Researcher: The target is an anti-sigma factor antagonist from the Bacteroidota/Chlorobiota group, possibly one domain of it: MKFEIEQDDNVTVMTLKGSKLDTKIAAELKSQFILLSKAGESGHLILDLGSVNFADSSGLSALLLAHRLYRDADKKLILCNMTDRVNKLLEISQLTSVFTISNDKTSALEHIDATA

The starting binder is a nanobody: QVQLVESGGGSVQAGGSLRLSCAASGSTYSLRLMGWFRQAPGKEREGVAALNTRSGSTYYADSVKGRFTVSLDNAKNTVYLQMNSLKPEDTALYYCAAVPYPTTFALMSDFYEYWGQGTQVTVSA

Backbone model:
């Protein structure tokens, strides 16, 4: 899966460019989250899912790994720009309360500033 | 921090029964899902049975439905796996696992955070 990275001070914004969070990309995403969580001493992560309109359990497990990595590093993880379909999948799977979710990148940045 | 310790494994002939126990200690009030996984030599770890600690909802792999029962003793923070009508294909190392959030993907190992060291179950023909 292709993605874009923007870094500023203590925040990394990762924008996914693929349409599916599935088995095919889960291992690559997990590797990227491990690298990001350990790189740059205290950076938070905003994950923009605006292009994603499908996820399966393998894709969701990658998001859960990111949650765990950032929680354990005392850093924030915020999901933003989620499509209605992906939001509904989290709801049905009972995972919505696990994640911090904002409408867009701007709202996610404001959340980090307000809780920093 | 949560520690999980399995017990109750052993050898049994086909058709027999075993009961596995998993004692949880540490920050156990945070646990929302507890489950049993197994791994046979050369195979990937697979989900067997799981239980939501609050709702009591249970989940079973198709291969064990009707034969295995998962249950929880809240007073002892212990989850059990009653295994009846055992078959040679049930031979595996059985692991207890737990996580501090619920999910309907209860039999997928990637969703679990805490793991025991496993207990061996061997079923001879």
């Amino acid at each position: 899966m292709k993605f874009e990275i923007e870094q500023d001070d203590n925040v990394t914004v990762m924008t996914l460019k693929g349409s599916k969070l599935d088995t095919k990309i889960a291992a690559e995403l997990k590797s990227q989250f491990i690298l990001l969580s350990k790189a740059g001493e205290s950076g938070h992560l905003i994950l923009d899912l605006g292009s994603v309109n499908f996820a399966d359990s393998s894709g969701l497990s990658a998001l859960l790994l990111a949650h765990r990595l950032y929680r354990d590093a005392d850093k924030k993880l915020i999901l933003c720009n989620m499509t209605d379909r992906v939001n509904k999948l989290l709801e049905i799977s009972q995972l919505t309360s696990v994640f911090t979710i904002s409408n867009d990148k701007t709202s996610a940045l404001e959340h980090i500033d307000a809780t920093a | 921090q949560v520690q999980l310790v399995e017990s109750g494994g052993g050898s049994v002939q086909a058709g027999g029964s075993l009961r596995l126990s998993c004692a949880a200690s540490g920050s156990t009030y945070s646990l929302r899902l507890m489950g049993w996984f197994r791994q046979a030599p050369g195979k990937e770890r697979e989900g067997v049975a799981a239980l939501n600690t609050r709702s009591g909802s249970t989940y079973y792999a198709d291969s064990v439905k009707g034969r295995f029962t998962v249950s929880l003793d809240n007073a002892k923070n212990t989850v059990y796996l009653q295994m009846n009508s055992l078959k040679p294909e049930d031979t595996a190392l059985y692991y207890c696992a737990a996580v501090p959030y619920p999910t309907t993907f209860a039999l997928m190992s990637d969703f679990y955070e805490y793991w025991g060291q496993g207990t061996q179950v061997t079923v001879s023909a």

Where do they meet?

Modeller: All structures and binding effects here are predictions, not measurements. Numbering is sequential along each chain, not by an antibody scheme. The site is mostly helical: the target's Leu60, Leu64, Leu95 and Val98 offer hydrophobic surface, Ser57, Ser61, Ser93 and Gln94 add polar groups, and Lys30, Arg68 and Arg71 bring positive charge. The binder engages it through its CDR3 loop. Each trial mutates the best binder so far, called the reference.

Researcher: The first trial changes phenylalanine 105 to tyrosine and phenylalanine 111 to leucine, both in CDR3. Does it at least match the reference?

Modeller: No, it is predicted to fall far short. Both rings lie against the target's Ser57 and Leu60, with Phe105 also reaching Ser93, and Phe111 reaching Ser61 and Leu64. Leucine may cover too little surface, but the variant has no reliable pose to inspect.

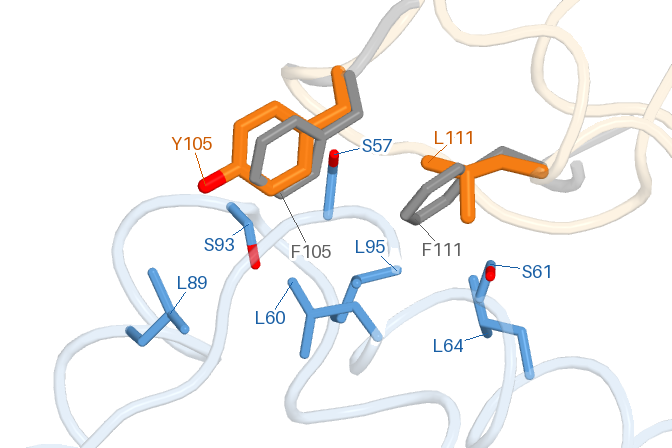
Phenylalanine 105 to tyrosine and phenylalanine 111 to leucine near target Ser57, Leu60 and Leu64, with old side chains gray, new ones orange and target residues blue. Dashes in these pictures mark polar contacts in a single prediction; the text goes by what most predictions agree on, which may be fewer bonds.

Researcher: After threonine 104 to asparagine and phenylalanine 105 to glycine, does binding go down?

Modeller: Yes, predicted binding drops sharply. The binder's Thr104 rests against the target's Gln94 and makes a backbone-to-backbone hydrogen bond with Ser93. Asparagine could keep that bond, but glycine removes a ring and may loosen the loop. No convincing complex emerges.

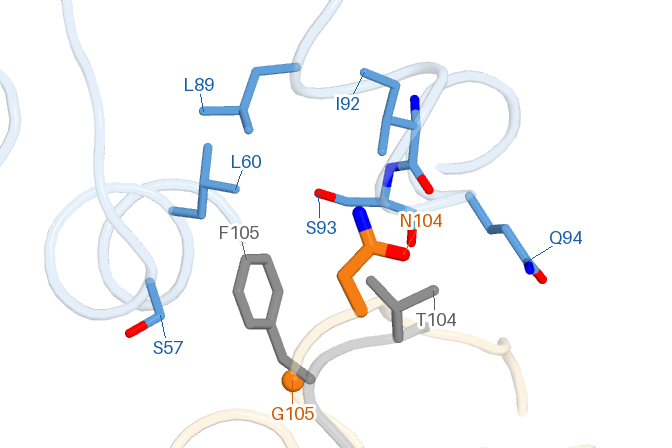
Threonine 104 to asparagine and phenylalanine 105 to glycine, overlaid on the reference pose near target Leu60, Ser93 and Gln94.

Researcher: Would threonine 104 to isoleucine with aspartate 110 to phenylalanine hurt the binder's grip?

Modeller: Yes, it is expected to weaken greatly. Asp110, in CDR3, forms a salt bridge with the target's Lys30 and touches Ser61. Phenylalanine cannot pair with that charge, and isoleucine puts a nonpolar group by the target's Gln94. Either could matter, as the pose is uncertain.

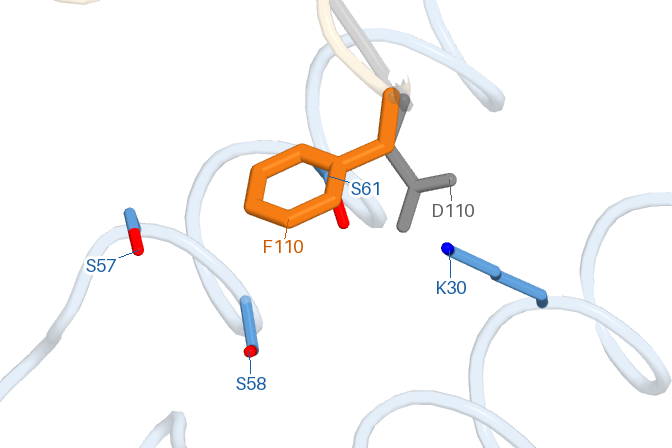
Aspartate 110 to phenylalanine near target Lys30, Ser57 and Ser61.

Researcher: True or false: phenylalanine 105 to arginine with aspartate 110 to threonine costs binding.

Modeller: True, a large loss is predicted, with no dependable pose. Arginine brings charge toward the target's hydrophobic Leu60, while threonine gives up the charge facing Lys30. Both plausibly fit poorly.

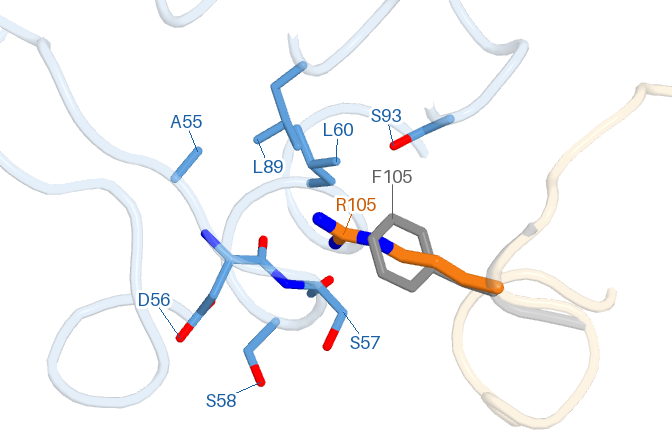
Phenylalanine 105 to arginine, overlaid on the reference pose near target Ser57, Leu60 and Ser93.

Researcher: Would phenylalanine 105 to tyrosine with phenylalanine 111 to isoleucine outcompete the reference?

Modeller: No, it is predicted to lose, though less heavily than the leucine version. Isoleucine also lacks the broad ring that spans the target's Ser57 to Leu64. Neither variant docks reliably, so contacts cannot explain their difference.

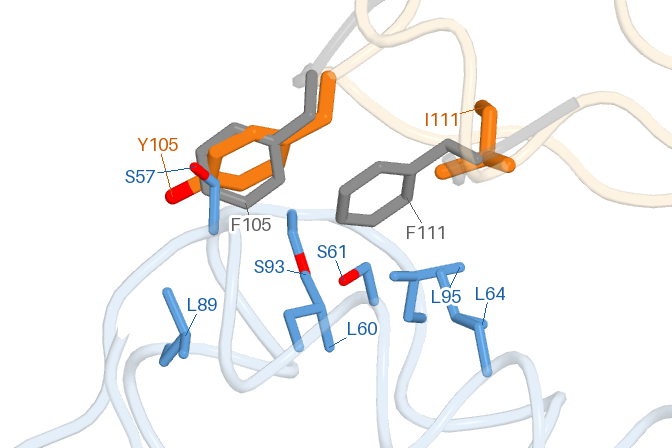
Phenylalanine 105 to tyrosine and phenylalanine 111 to isoleucine near target Ser57, Leu60 and Leu64.

Researcher: Does threonine 104 to tyrosine with phenylalanine 105 to leucine clear the bar set by the reference?

Modeller: No, it misses widely in the prediction, and its placement is unclear. Tyrosine may crowd the backbone pairing with the target's Ser93, while leucine offers Ser57 and Leu60 less surface.

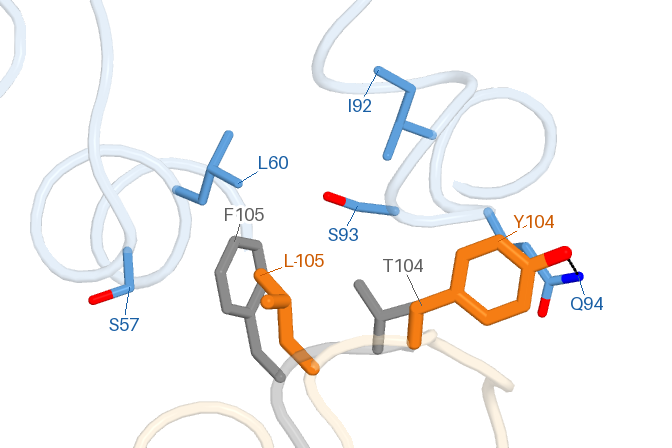
Threonine 104 to tyrosine and phenylalanine 105 to leucine near target Leu60, Ser93 and Gln94.

Researcher: Does binding fall after aspartate 110 to tyrosine and phenylalanine 111 to leucine?

Modeller: Yes, modelled binding falls steeply. The binder gives up both its charge partner for the target's Lys30 and its ring over Leu60 and Leu64. That may be why no trustworthy pose remains.

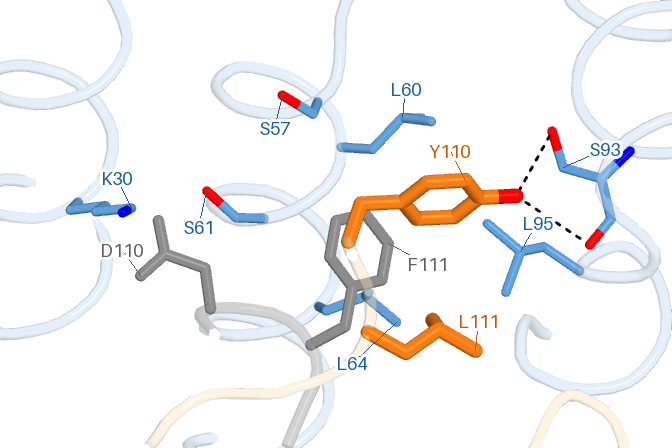
Aspartate 110 to tyrosine and phenylalanine 111 to leucine near target Lys30, Leu60 and Leu64.

Researcher: Would tyrosine 29 to serine, in CDR1, with tyrosine 112 to leucine, in CDR3, weaken the grip?

Modeller: No, predicted binding improves, and this becomes the reference. Position 29 has no steady target contact before or after, and either residue at 112 only grazes the target's Arg68. The binder's Phe111, however, gains contact with the target's Leu95. The loop may settle differently, though neither mutation can be credited alone.

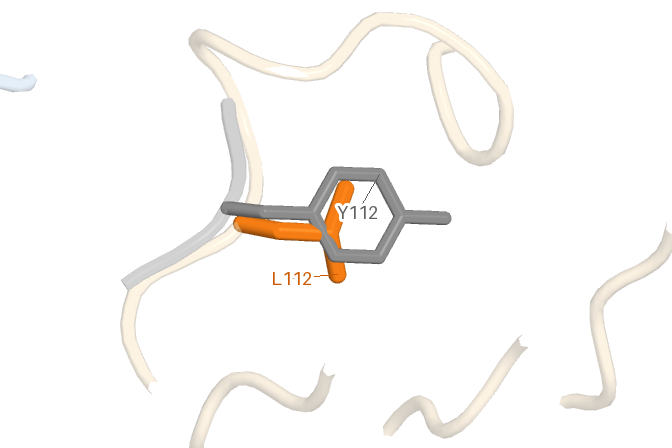
Tyrosine 112 to leucine, with no target residue close enough to be drawn.

Researcher: True or false: methionine 108 to asparagine with glutamate 113 to tyrosine, both in CDR3, sacrifices binding.

Modeller: True, much of the computed binding goes, along with any clear pose. Met108 rests on the target's Ser57, while Glu113 lies against Arg68 and forms a salt bridge with Arg71. Asparagine may be too short, and tyrosine cannot supply the charge.

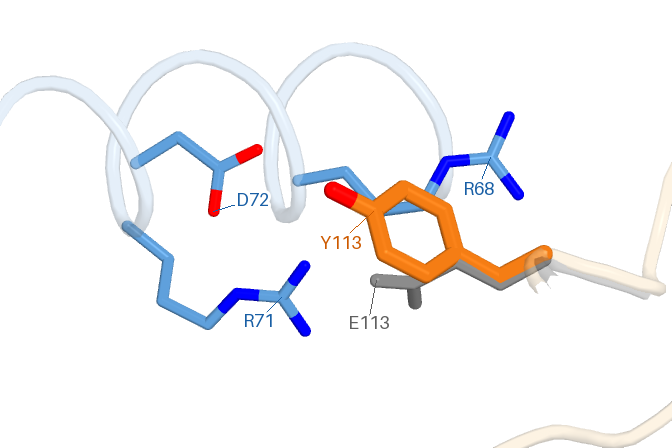
Glutamate 113 to tyrosine, overlaid on the reference pose near target Arg68 and Arg71.

Researcher: Would proline 100 to valine with threonine 103 to leucine, also in CDR3, beat the reference?

Modeller: No, it is expected to lose badly. Pro100 only brushes the target's Arg71 but may brace the loop. Thr103 hydrogen-bonds to the backbone of the target's Ser93 and touches Leu95, and leucine has no hydroxyl to offer. The new arrangement is unresolved.

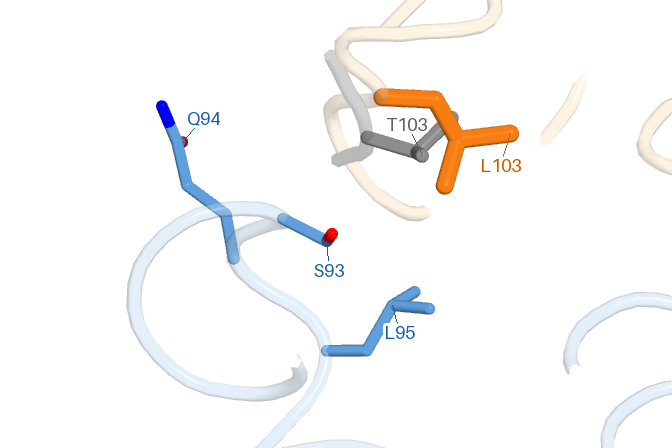
Threonine 103 to leucine near target Ser93, Gln94 and Leu95.

Researcher: Is proline 102 to histidine with glutamate 113 to tyrosine at least as good as the reference?

Modeller: No, it is predicted to be far worse, with no settled pose. The binder's Pro102 sits against the target's Gln94, and histidine may alter the loop there. The charge facing Arg71 is again removed, making it a shared suspect.

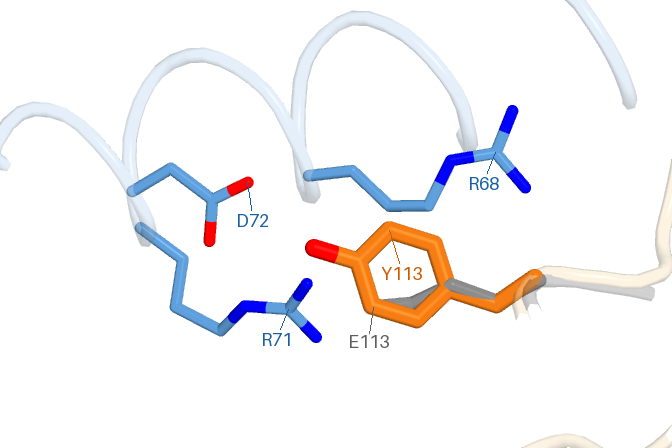
Glutamate 113 to tyrosine, superimposed on the reference pose beside target Arg68, Arg71 and Asp72.

Researcher: After phenylalanine 105 to serine and leucine 112 to histidine, does binding decline?

Modeller: Yes, markedly in the prediction. The binder's Leu112 hardly meets the target's Arg68, so the likelier cause is tiny serine leaving Ser57, Leu60 and Ser93 uncovered. The pose is too doubtful to confirm that.

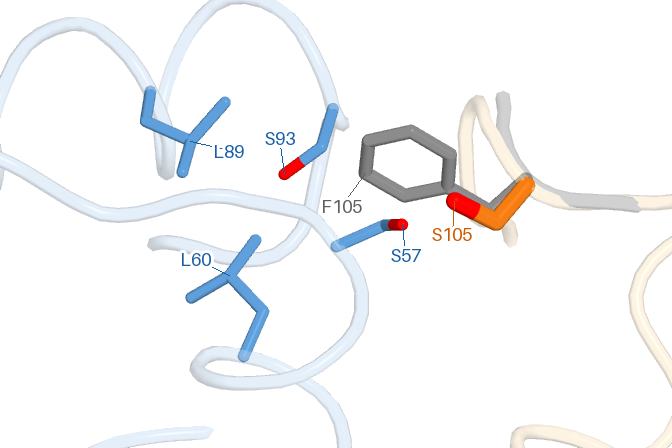
Phenylalanine 105 to serine, overlaid on the reference pose near target Ser57, Leu60 and Ser93.

Researcher: Would asparagine 52 to tyrosine, in CDR2, with phenylalanine 105 to glycine harm the grip?

Modeller: Yes, it is expected to suffer severely, and the complex is poorly defined. Asn52 only skims the target's Gln94. Added bulk there might interfere, but glycine again strips the ring from position 105.

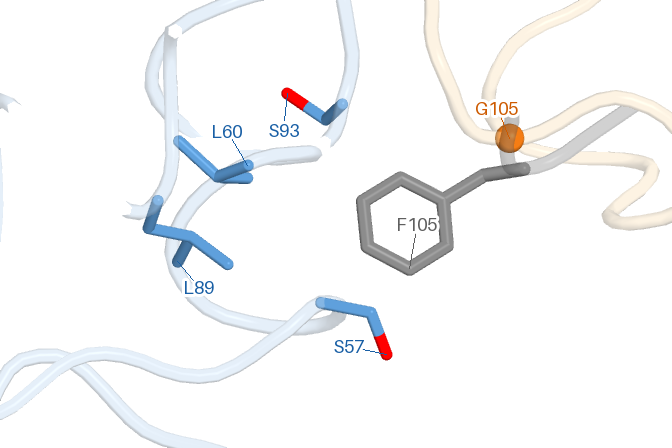
Phenylalanine 105 to glycine, overlaid on the reference pose near target Ser57, Leu60 and Ser93.

Researcher: True or false: valine 99 to alanine, in CDR3, with phenylalanine 105 to tyrosine costs binding.

Modeller: False, a large gain is predicted, and this becomes the reference. Neither residue at 99 steadily contacts the target. Tyr105 keeps the target's Ser57 and Ser93 but leaves Leu60, and the binder's Pro102 loses Gln94, so the contacts don't explain the gain. A hydroxyl may suit the serines, or alanine may ease the loop's fit. Tyrosine's earlier losses may therefore reflect the accompanying mutations at 111.

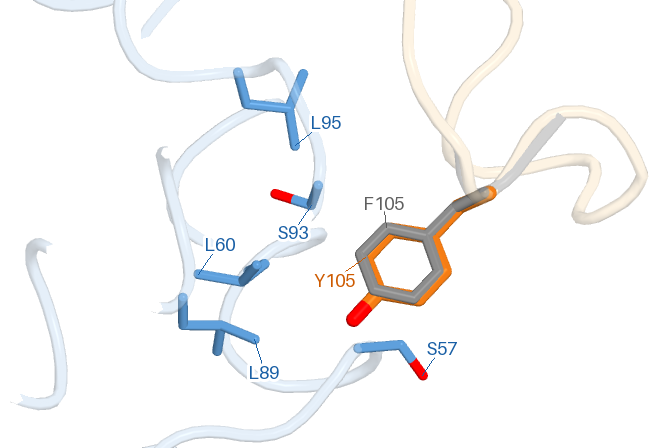
Phenylalanine 105 to tyrosine near target Ser57, Leu60 and Ser93.

Researcher: Would tyrosine 105 to tryptophan with phenylalanine 111 to glutamine outcompete the reference?

Modeller: No, it trails far behind in the prediction, without a credible pose. Polar glutamine probably suits the target's Leu60, Leu64 and Leu95 poorly, and tryptophan's bulk could contribute.

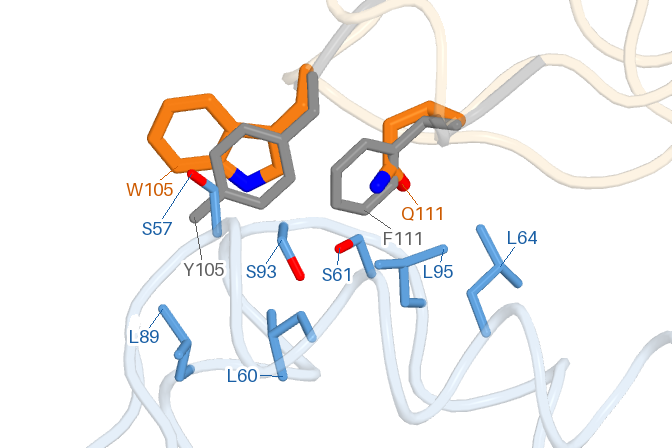
Tyrosine 105 to tryptophan and phenylalanine 111 to glutamine, overlaid on the reference pose near target Leu60, Leu64 and Leu95.

Researcher: Does tyrosine 105 to tryptophan with aspartate 110 to asparagine meet the bar?

Modeller: No, its predicted binding is much weaker. Trp105 keeps the target's Ser57 and Ser93 and adds a hydrogen bond to Ser93. Asn110, though, only grazes the target's Lys30 and Ser61. The salt bridge disappears, as do the reference's hydrogen bonds to the target's Arg68 from Tyr101 and the backbone of Asp110. That points toward the lost charge, without clearing tryptophan.

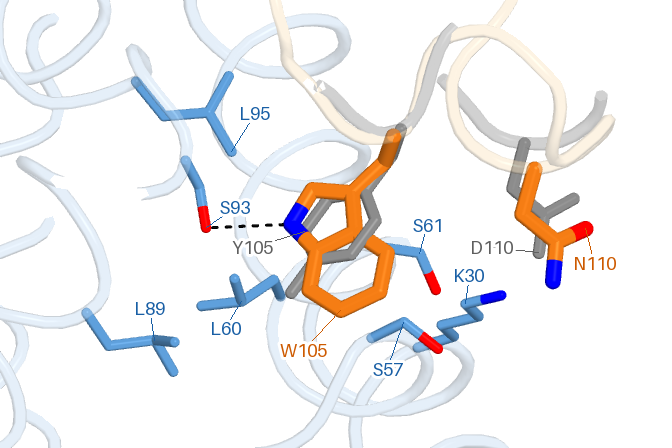
Tyrosine 105 to tryptophan and aspartate 110 to asparagine near target Lys30, Ser61 and Ser93.

Researcher: Does binding drop after tyrosine 105 to arginine and glutamate 113 to serine?

Modeller: Yes, a steep drop is computed, and the pose is uncertain. The ring against the target's Ser57 and Ser93 goes, as does the acid facing Arg71. Both mutations make the loop more positive, which probably suits this basic site poorly.

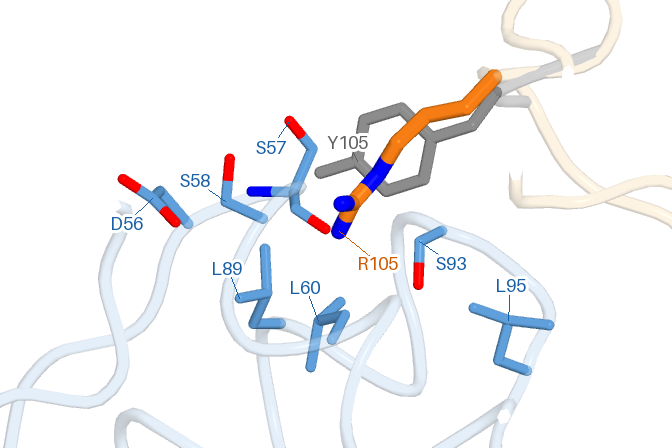
Tyrosine 105 to arginine, overlaid on the reference pose near target Ser57, Leu60 and Ser93.

Researcher: Would phenylalanine 111 to leucine with leucine 112 to phenylalanine hurt the grip?

Modeller: Yes, the modelled grip is far weaker. Leu111 keeps the target's Ser61 and Leu64 but loses Ser57, Leu60 and Leu95. Phe112 finds no steady contact, and the hydrogen bonds from the binder's Tyr101 and Asp110 to Arg68 vanish. Moving the ring one position along apparently cannot replace it.

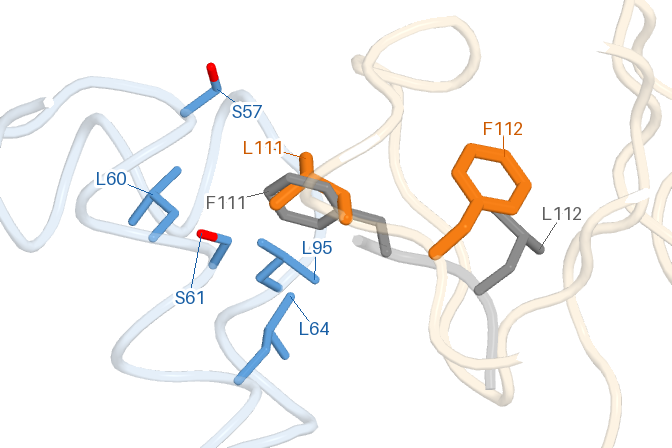
Phenylalanine 111 to leucine and leucine 112 to phenylalanine near target Leu60, Leu64 and Leu95.

Researcher: Which design is best overall?

Modeller: The one carrying tyrosine 29 to serine, valine 99 to alanine, phenylalanine 105 to tyrosine and tyrosine 112 to leucine. It is predicted to bind far better than the start, with a confidently modelled interface: QVQLVESGGGSVQAGGSLRLSCAASGSTSSLRLMGWFRQAPGKEREGVAALNTRSGSTYYADSVKGRFTVSLDNAKNTVYLQMNSLKPEDTALYYCAAAPYPTTYALMSDFLEYWGQGTQVTVSA

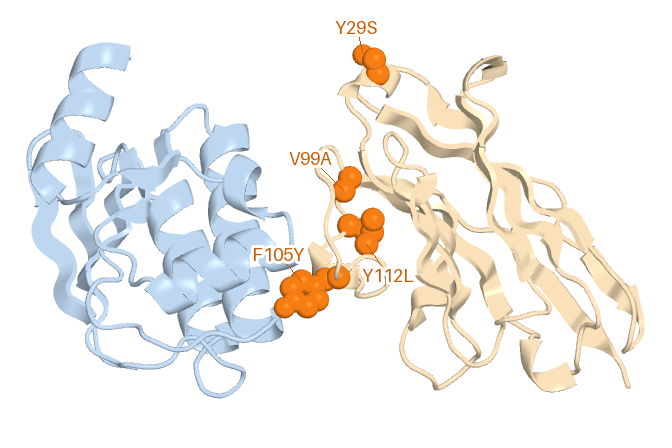
The final complex, with the target pale blue, the binder pale orange and side chains that differ from the start as orange spheres.

Researcher: What does this target want from a binder?

Modeller: The predictions favor Phe111 across the target's Leu60, Leu64 and Leu95, and an aromatic ring at 105, tyrosine in the best design, against Ser57 and Ser93. They favor acids at 110 and 113, facing the target's Lys30 and Arg71. The binder's Thr103 and Thr104 hydrogen-bond to the backbone of the target's Ser93, Met108 covers Ser57, and Tyr101 lies on Leu64 and Val98 while bonding to Arg68.

They disfavor replacing the ring at 111, putting small or positive residues at 105, and neutralizing either acid. The gains come with smaller side chains at 29, 99 and 112, off the main contact surface. Every trial pairs mutations, so these preferences remain inferences.